Mutating a minibinder against GTP cyclohydrolase I

The target is bacterial GTP cyclohydrolase I: MSIDENHPEFNLLRWLSSMIPSQEIVGLEKSLSSKPGRITDAYRELFKSYEIENPQKLITVTEDLKGEFYHGLVSGLEIPFLSFCEHHFLPFFGTVDLVYEPGEYIIGIGKLSRLVDYRTKRFNIQERIAEELCSDLMKFALAKGAFARVKAQHLCLCHRGPKKYSSFNTVCYWSGSLLEASKKQEIDLIFRQ

The starting minibinder is: SNAKLMLYYLFAQSFHLAARAERKPATLQLSEKMSLTYRPRDDGKATVTLRDPDGDTYTFIFQ

The predicted pose of the binder on its target:
Amino acid sequence: MSIDENHPEFNLLRWLSSMIPSQEIVGLEKSLSSKPGRITDAYRELFKSYEIENPQKLITVTEDLKGEFYHGLVSGLEIPFLSFCEHHFLPFFGTVDLVYEPGEYIIGIGKLSRLVDYRTKRFNIQERIAEELCSDLMKFALAKGAFARVKAQHLCLCHRGPKKYSSFNTVCYWSGSLLEASKKQEIDLIFRQ
Amino acid sequence: SNAKLMLYYLFAQSFHLAARAERKPATLQLSEKMSLTYRPRDDGKATVTLRDPDGDTYTFIFQ
């Protein structure tokens, strides 16, 4: 039997005991004791971005701009994410659409996905995710402008009313060159296709 | 389709322009099932959230 009563997961059981009948807590304790650290290991994967201090290392420029005169918009669409709401410590999940006007370099699609993981595999709020991703593209990829659309369902909102179980929250943020009306129209055309 | 996204943005932008002078939270009920909510932020930005008839929300962050 494990004697590690200071293991963080047992503090979780103590917290839960204020809300869950004692016979259920006994069953959960038995399961937890058979493989100590199981909950911690699962949550470390969900919070993996805290192992990285700075997203700059995730955005390594490995490709020159094709022809050095690329003047279109670059997009990464429907990038999946899961994050944790800092207000209720409940998950929210969905997709991120990123569009940017490149400067000197274009970022590979896999690096966009890693950037999304960095900003979402942590406690966050949906609005901040959109703002941070745009800021990262402009600061570290030297984009002239950036746009983020974060579409998500929040577990805390889905459980608060019968009509909200399938509701989606969408956040949009335009920055830099993409604040111009003609650029917003270009982005709209991307999403219509 | 994302055709309604730009329409909703225009509603939100119009309400932002009307509400930003006072910088107080405000809600405009467009219909029984559709509303706009303005919320100023401490960093000088603001949001307008549109709730549509399906119960979905669309939040636009304004500089």

All structures and binding effects here come from computer prediction, not from laboratory measurement.

The first mutant is N2W+I61K. In the binder's first helix, N2 hydrogen-bonds to target R149 and to the backbone of F191, and also rests against F191. In the binder's fourth strand, I61 lies against target E127, E131, V171 and Y173 and pairs its backbone with C172. Predicted binding after N2W+I61K is far weaker than for the starting design, and no reliable bound arrangement emerges. Lysine might seem suited to the nearby glutamates, but it probably gives up snug nonpolar packing, while tryptophan cannot copy asparagine's hydrogen bonding. Either mutation could be responsible.

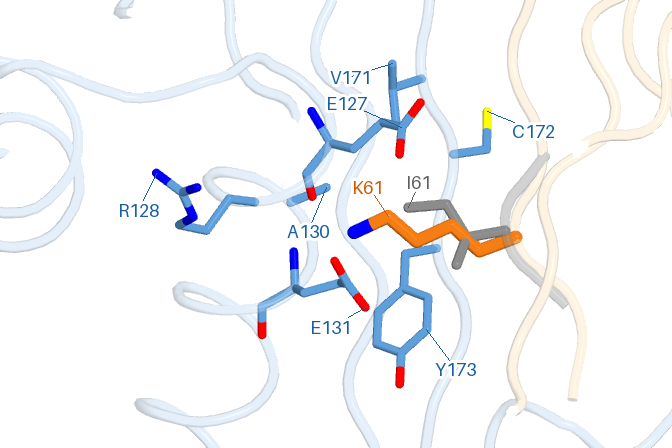
I61K is overlaid on the earlier pose near target E127, E131, V171 and Y173, with the old side chain gray, the new one orange and target residues blue. The close-ups each come from a single predicted structure, whose polar contacts are dashed; the text counts only contacts that most of the models share.

Y9W changes a tyrosine in the binder's first helix that leans on target W174 and K184. If Y9W is tested, it is expected to come out far behind the running best, which is still the starting design. The mutant cannot be placed on the target with confidence. Both residues are aromatic, so the likely trouble is the size or shape of tryptophan's fused rings.

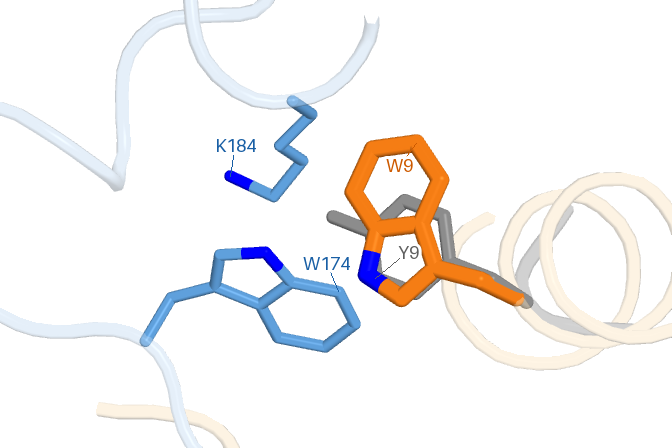
Y9W is shown beside target W174 and K184.

L10Q+E32D alters the binder's first helix and a loop, at positions with no lasting hold on the target. This mutant brings a predicted gain in affinity and becomes the running best, so both mutations carry forward. Neither new residue engages the target, although binder Q63 picks up a hydrogen bond to the backbone of target W174. The benefit is presumably indirect and cannot be assigned to either mutation.

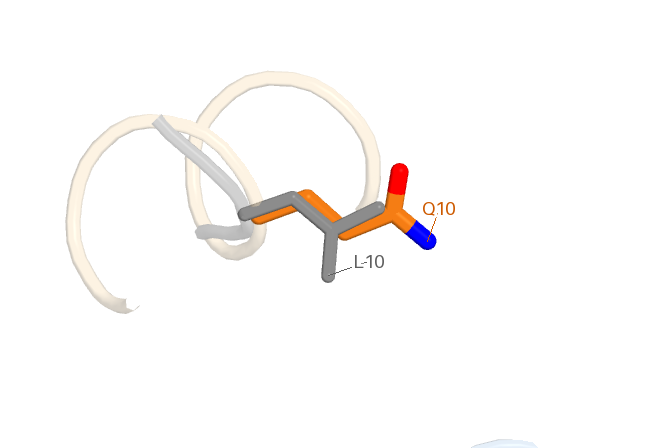
L10Q is shown with no target residue near enough to draw.

Next is N2D+M6F+Q63N. Binder N2 touches target R149 and F191, and M6, on the same helix, sits against target K184 and D188. At the binder's tail, Q63 hydrogen-bonds to target Y173 and the W174 backbone and rests on Y173 and L179. Going by the prediction, I'd call this mutant a loser against the running best.

D2 forms a salt bridge with target R149 but lets go of F191. F6 touches target D188 and F191, the shorter N63 keeps only the hydrogen bond to Y173, and binder Y9 gains a hydrogen bond to target K184. The new contacts may not make up for the old ones, though the mutations' separate effects are unknown.

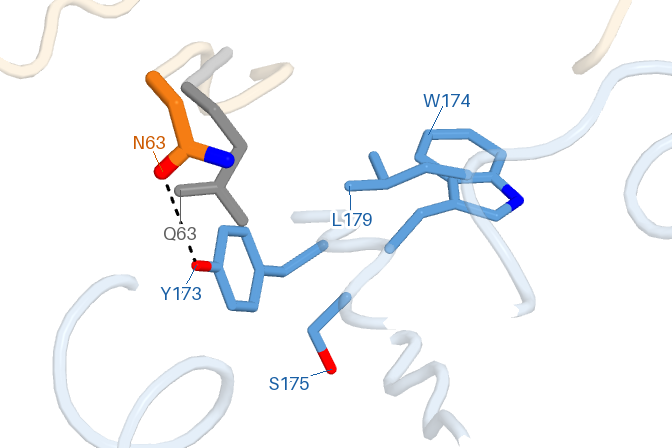
Q63N is shown with target Y173, W174, S175 and L179.

D56Q replaces an aspartate in the binder's fourth strand that hydrogen-bonds to the backbone of target F168. The binder bearing D56Q is predicted to stick to the target less well than the running best. Q56 keeps that bond and adds contact with target S167, while binder Q63 loses touch with target L179 and the W174 backbone. A short, charged side chain may suit this spot better, but the local contacts do not show why.

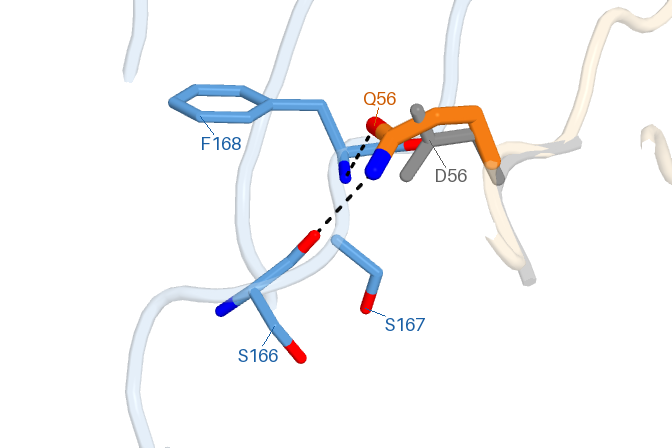
D56Q is shown with target S166, S167 and F168.

K45A trims a lysine in the binder's third strand that forms a salt bridge with target E131 and a hydrogen bond with Y173. A quick look at the prediction says K45A hurts binding. Alanine reaches neither partner, which is the likely cost. Binder N2 also loses its hydrogen bond to target R149, and Q63 stops resting on Y173. Binder D43 no longer sits near the like-charged target E131, but any relief appears too small to compensate.

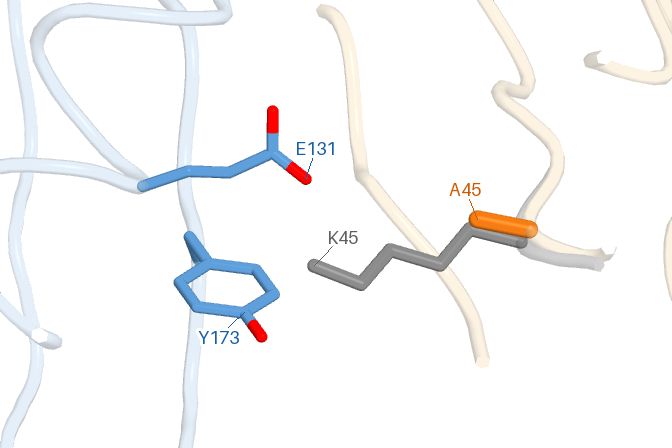
K45A is shown with target E131 and Y173.

F60W enlarges a ring in the binder's fourth strand that nestles against target C172 and W174. Modelled binding after F60W is far weaker than for the running best. W60 touches the same residues, but other contacts shift. Binder N2 loses its hydrogen bond to target R149, binder R41 loses its salt bridge to target E127, and binder Y9 trades packing against target K184 for a hydrogen bond. The bigger ring plausibly nudges the whole binder out of position.

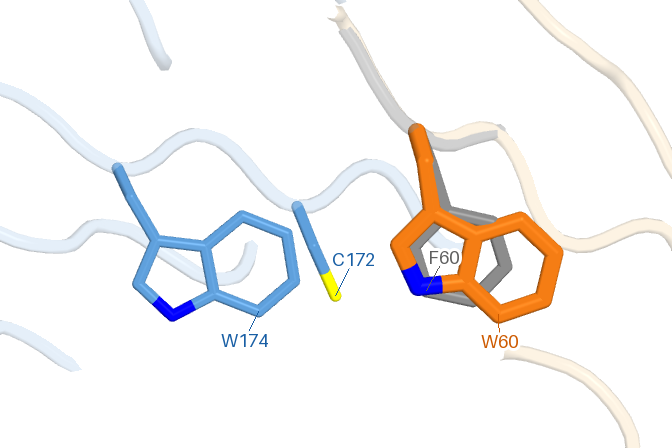
F60W is shown against target C172 and W174.

T47A shortens a threonine in the binder's third strand that only grazes target E127. If tested, T47A is expected to finish about level with the running best, and it is not kept. Alanine grazes E127 too, and binder Q63 loses its hydrogen bond to the backbone of target W174. The threonine side chain probably contributes little.

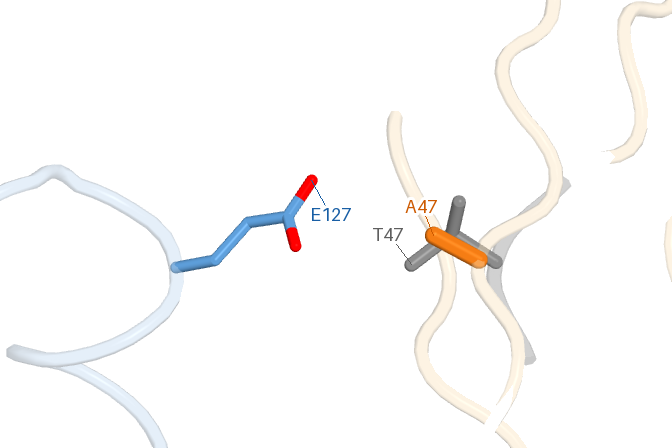
T47A is shown near target E127.

N2R+R39Y+R41Q spans the binder's first helix and second strand. N2 holds target R149 and F191, R39 has no regular partner on the target, and R41 forms salt bridges with target E127 and E131. The result is a large predicted loss of affinity, with no trustworthy picture of the complex. Arginine at position 2 could repel target R149, and glutamine at 41 removes a positive charge facing the glutamates. Both are plausible causes, but neither is tested alone.

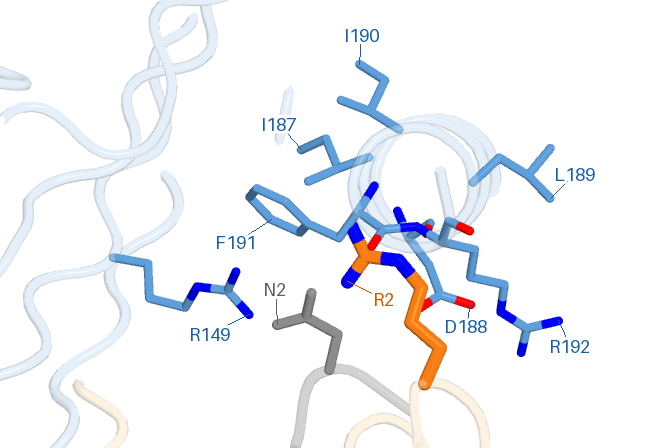
N2R is overlaid on the earlier pose near target R149, D188, F191 and R192.

L7P puts proline into the binder's first helix, replacing a leucine that makes no sustained contact with the target. I'd call L7P a big predicted winner, and it joins L10Q+E32D in the running best. P7 does not engage the target either, and binder Q63 gives up its packing against target Y173 and L179 and its bond to the W174 backbone. The contacts do not explain the gain. Proline usually disrupts a helix, so it may alter this one's shape in a useful way, but that is a guess.

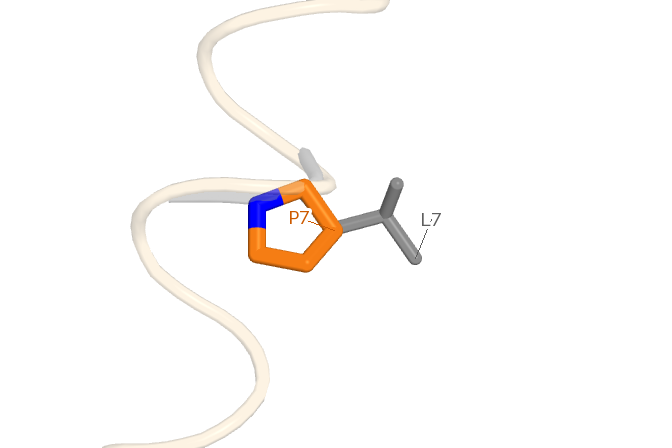
L7P is shown with no target residue within drawing range.

Q13E+T37E adds negative charge to the binder's first helix and second strand, where neither original residue keeps contact with the target. The binder bearing this pair is predicted to hold the target more weakly than the running best. Neither glutamate finds a target partner, so the contacts leave the decline unexplained.

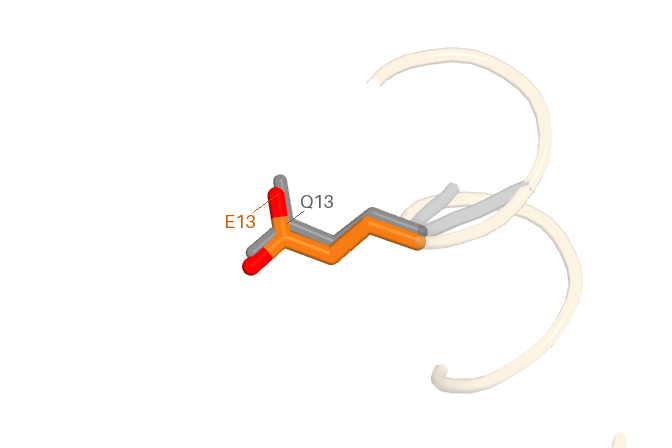
Q13E is shown with no target residue close enough to include.

I61A cuts back the binder isoleucine that fits among target E127, E131, V171 and Y173 and pairs its backbone with C172. At a glance, I61A hurts predicted binding badly, and no dependable docked structure results. Alanine can still make backbone hydrogen bonds, which suggests that strand pairing needs the support of isoleucine's nonpolar bulk.

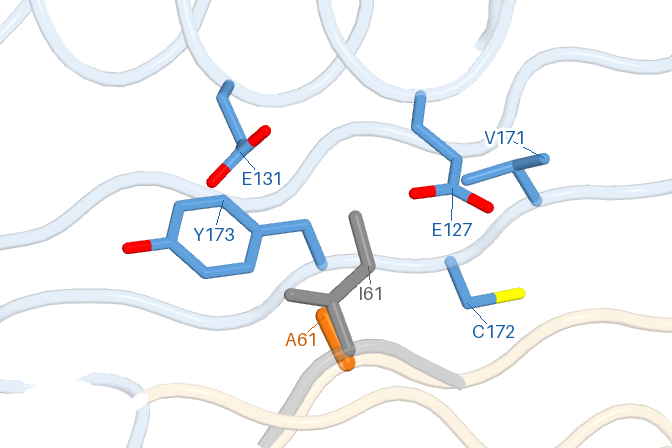
I61A is overlaid on the earlier pose among target E127, E131, V171, C172 and Y173.

Q13E+A19K+D52E changes two residues in the binder's first helix and one in its third strand, none in regular contact with the target. Computed binding after these mutations is stronger, and all three enter the running best. The new residues stay off the interface, but packing appears between binder L5 and target W174, binder M6 and target K184, and binder Q63 and target Y173. A subtle resettling of the binder may be the reason. Q13E also appeared in a losing mutant alongside T37E, so its own effect remains unknown.

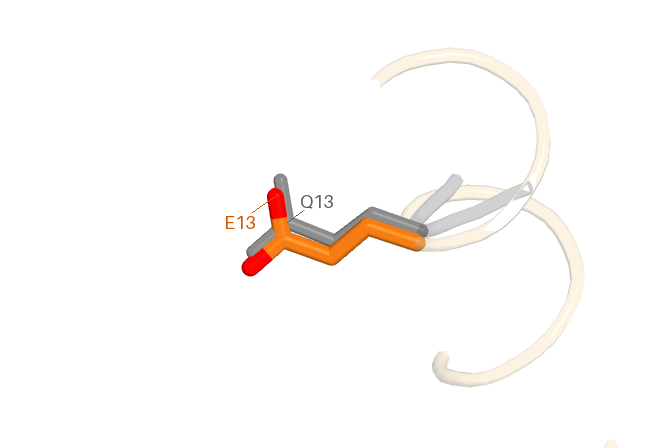
Q13E is shown in this mutant, with no target residue near enough to appear.

F60K swaps the binder ring lying against target C172 and W174 for a lysine. In a test, F60K would be expected to fall far behind the running best. The prediction finds no convincing way to seat it on the target. A flexible, charged side chain is probably a poor match for this nonpolar patch.

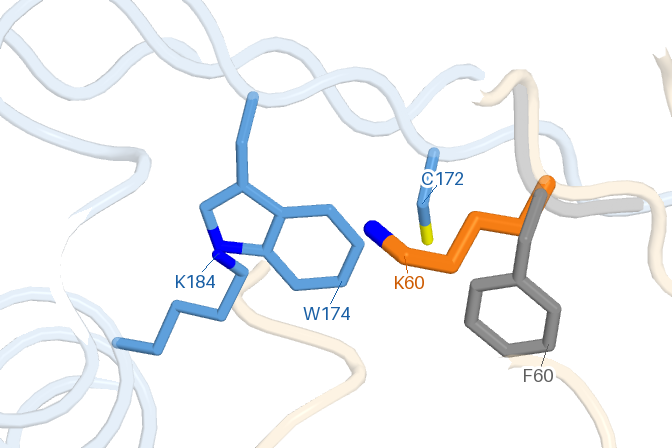
F60K is overlaid on the earlier pose near target C172, W174 and K184.

Y58F+I61L makes two conservative changes in the binder's fourth strand. Y58 rests on target T170, and I61 sits among target E127, E131, V171 and Y173. This mutant shows a large predicted loss of affinity against the running best. F58 still touches T170, and L61 keeps the backbone pairing with C172 and the old packing except against V171. Isoleucine branches closer to the backbone than leucine, which favors strands and may fit V171 better. The missing tyrosine hydroxyl could matter too, and such modest contact changes hardly account for the size of the drop.

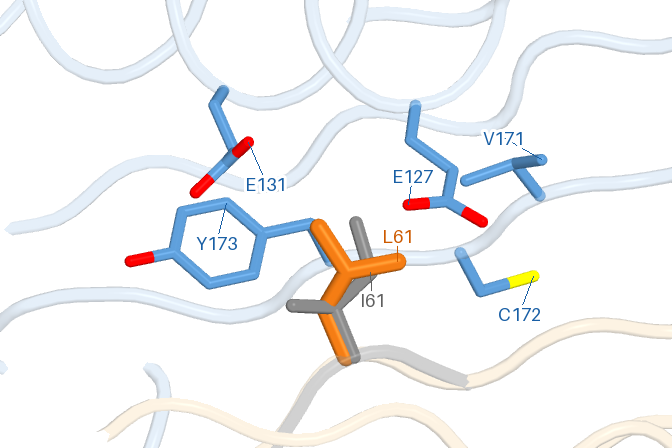
I61L is shown with target E127, E131, V171, C172 and Y173.

The best design overall carries L7P+L10Q+Q13E+A19K+E32D+D52E. It is predicted to bind far better than the starting design, and its interface is modelled with confidence.

Its sequence is: SNAKLMPYYQFAESFHLAKRAERKPATLQLSDKMSLTYRPRDDGKATVTLREPDGDTYTFIFQ

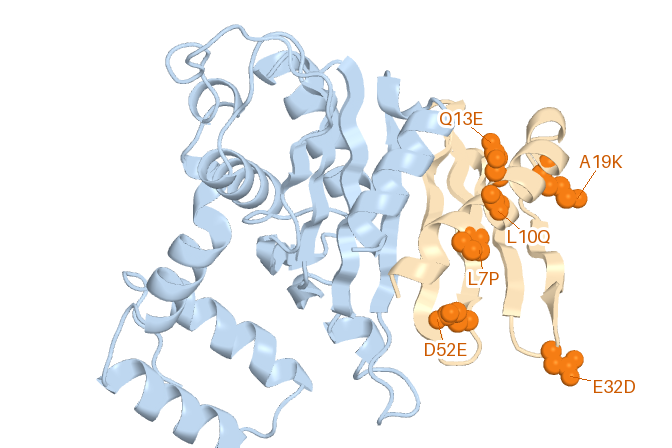
The final complex has the target in pale blue and the binder in pale orange, with side chains that differ from the start as orange spheres.

The predictions favor a binder whose fourth strand pairs with the target's backbone at F168, T170 and C172, through binder T57, T59 and I61. Along that strand they favor phenylalanine at 60, facing target C172 and W174, over both the larger tryptophan and the charged lysine. At 61 they favor isoleucine, since alanine fares far worse, as do the combined mutants carrying lysine or leucine. Aspartate is preferred to glutamine at 56.

Around the strand, the favored design meets target E127 and E131 with positive charge from binder R41 and K45, with the direct evidence coming from K45. Its first helix keeps a small, neutral hydrogen-bonding residue at 2, by target R149 and F191, and tyrosine rather than tryptophan at 9, by target W174 and K184. The predictions argue against enlarging these aromatic rings or stripping these contacts. Every predicted gain comes from mutations outside the direct interface, so they favor preserving the contact residues and exploring the scaffold that holds them.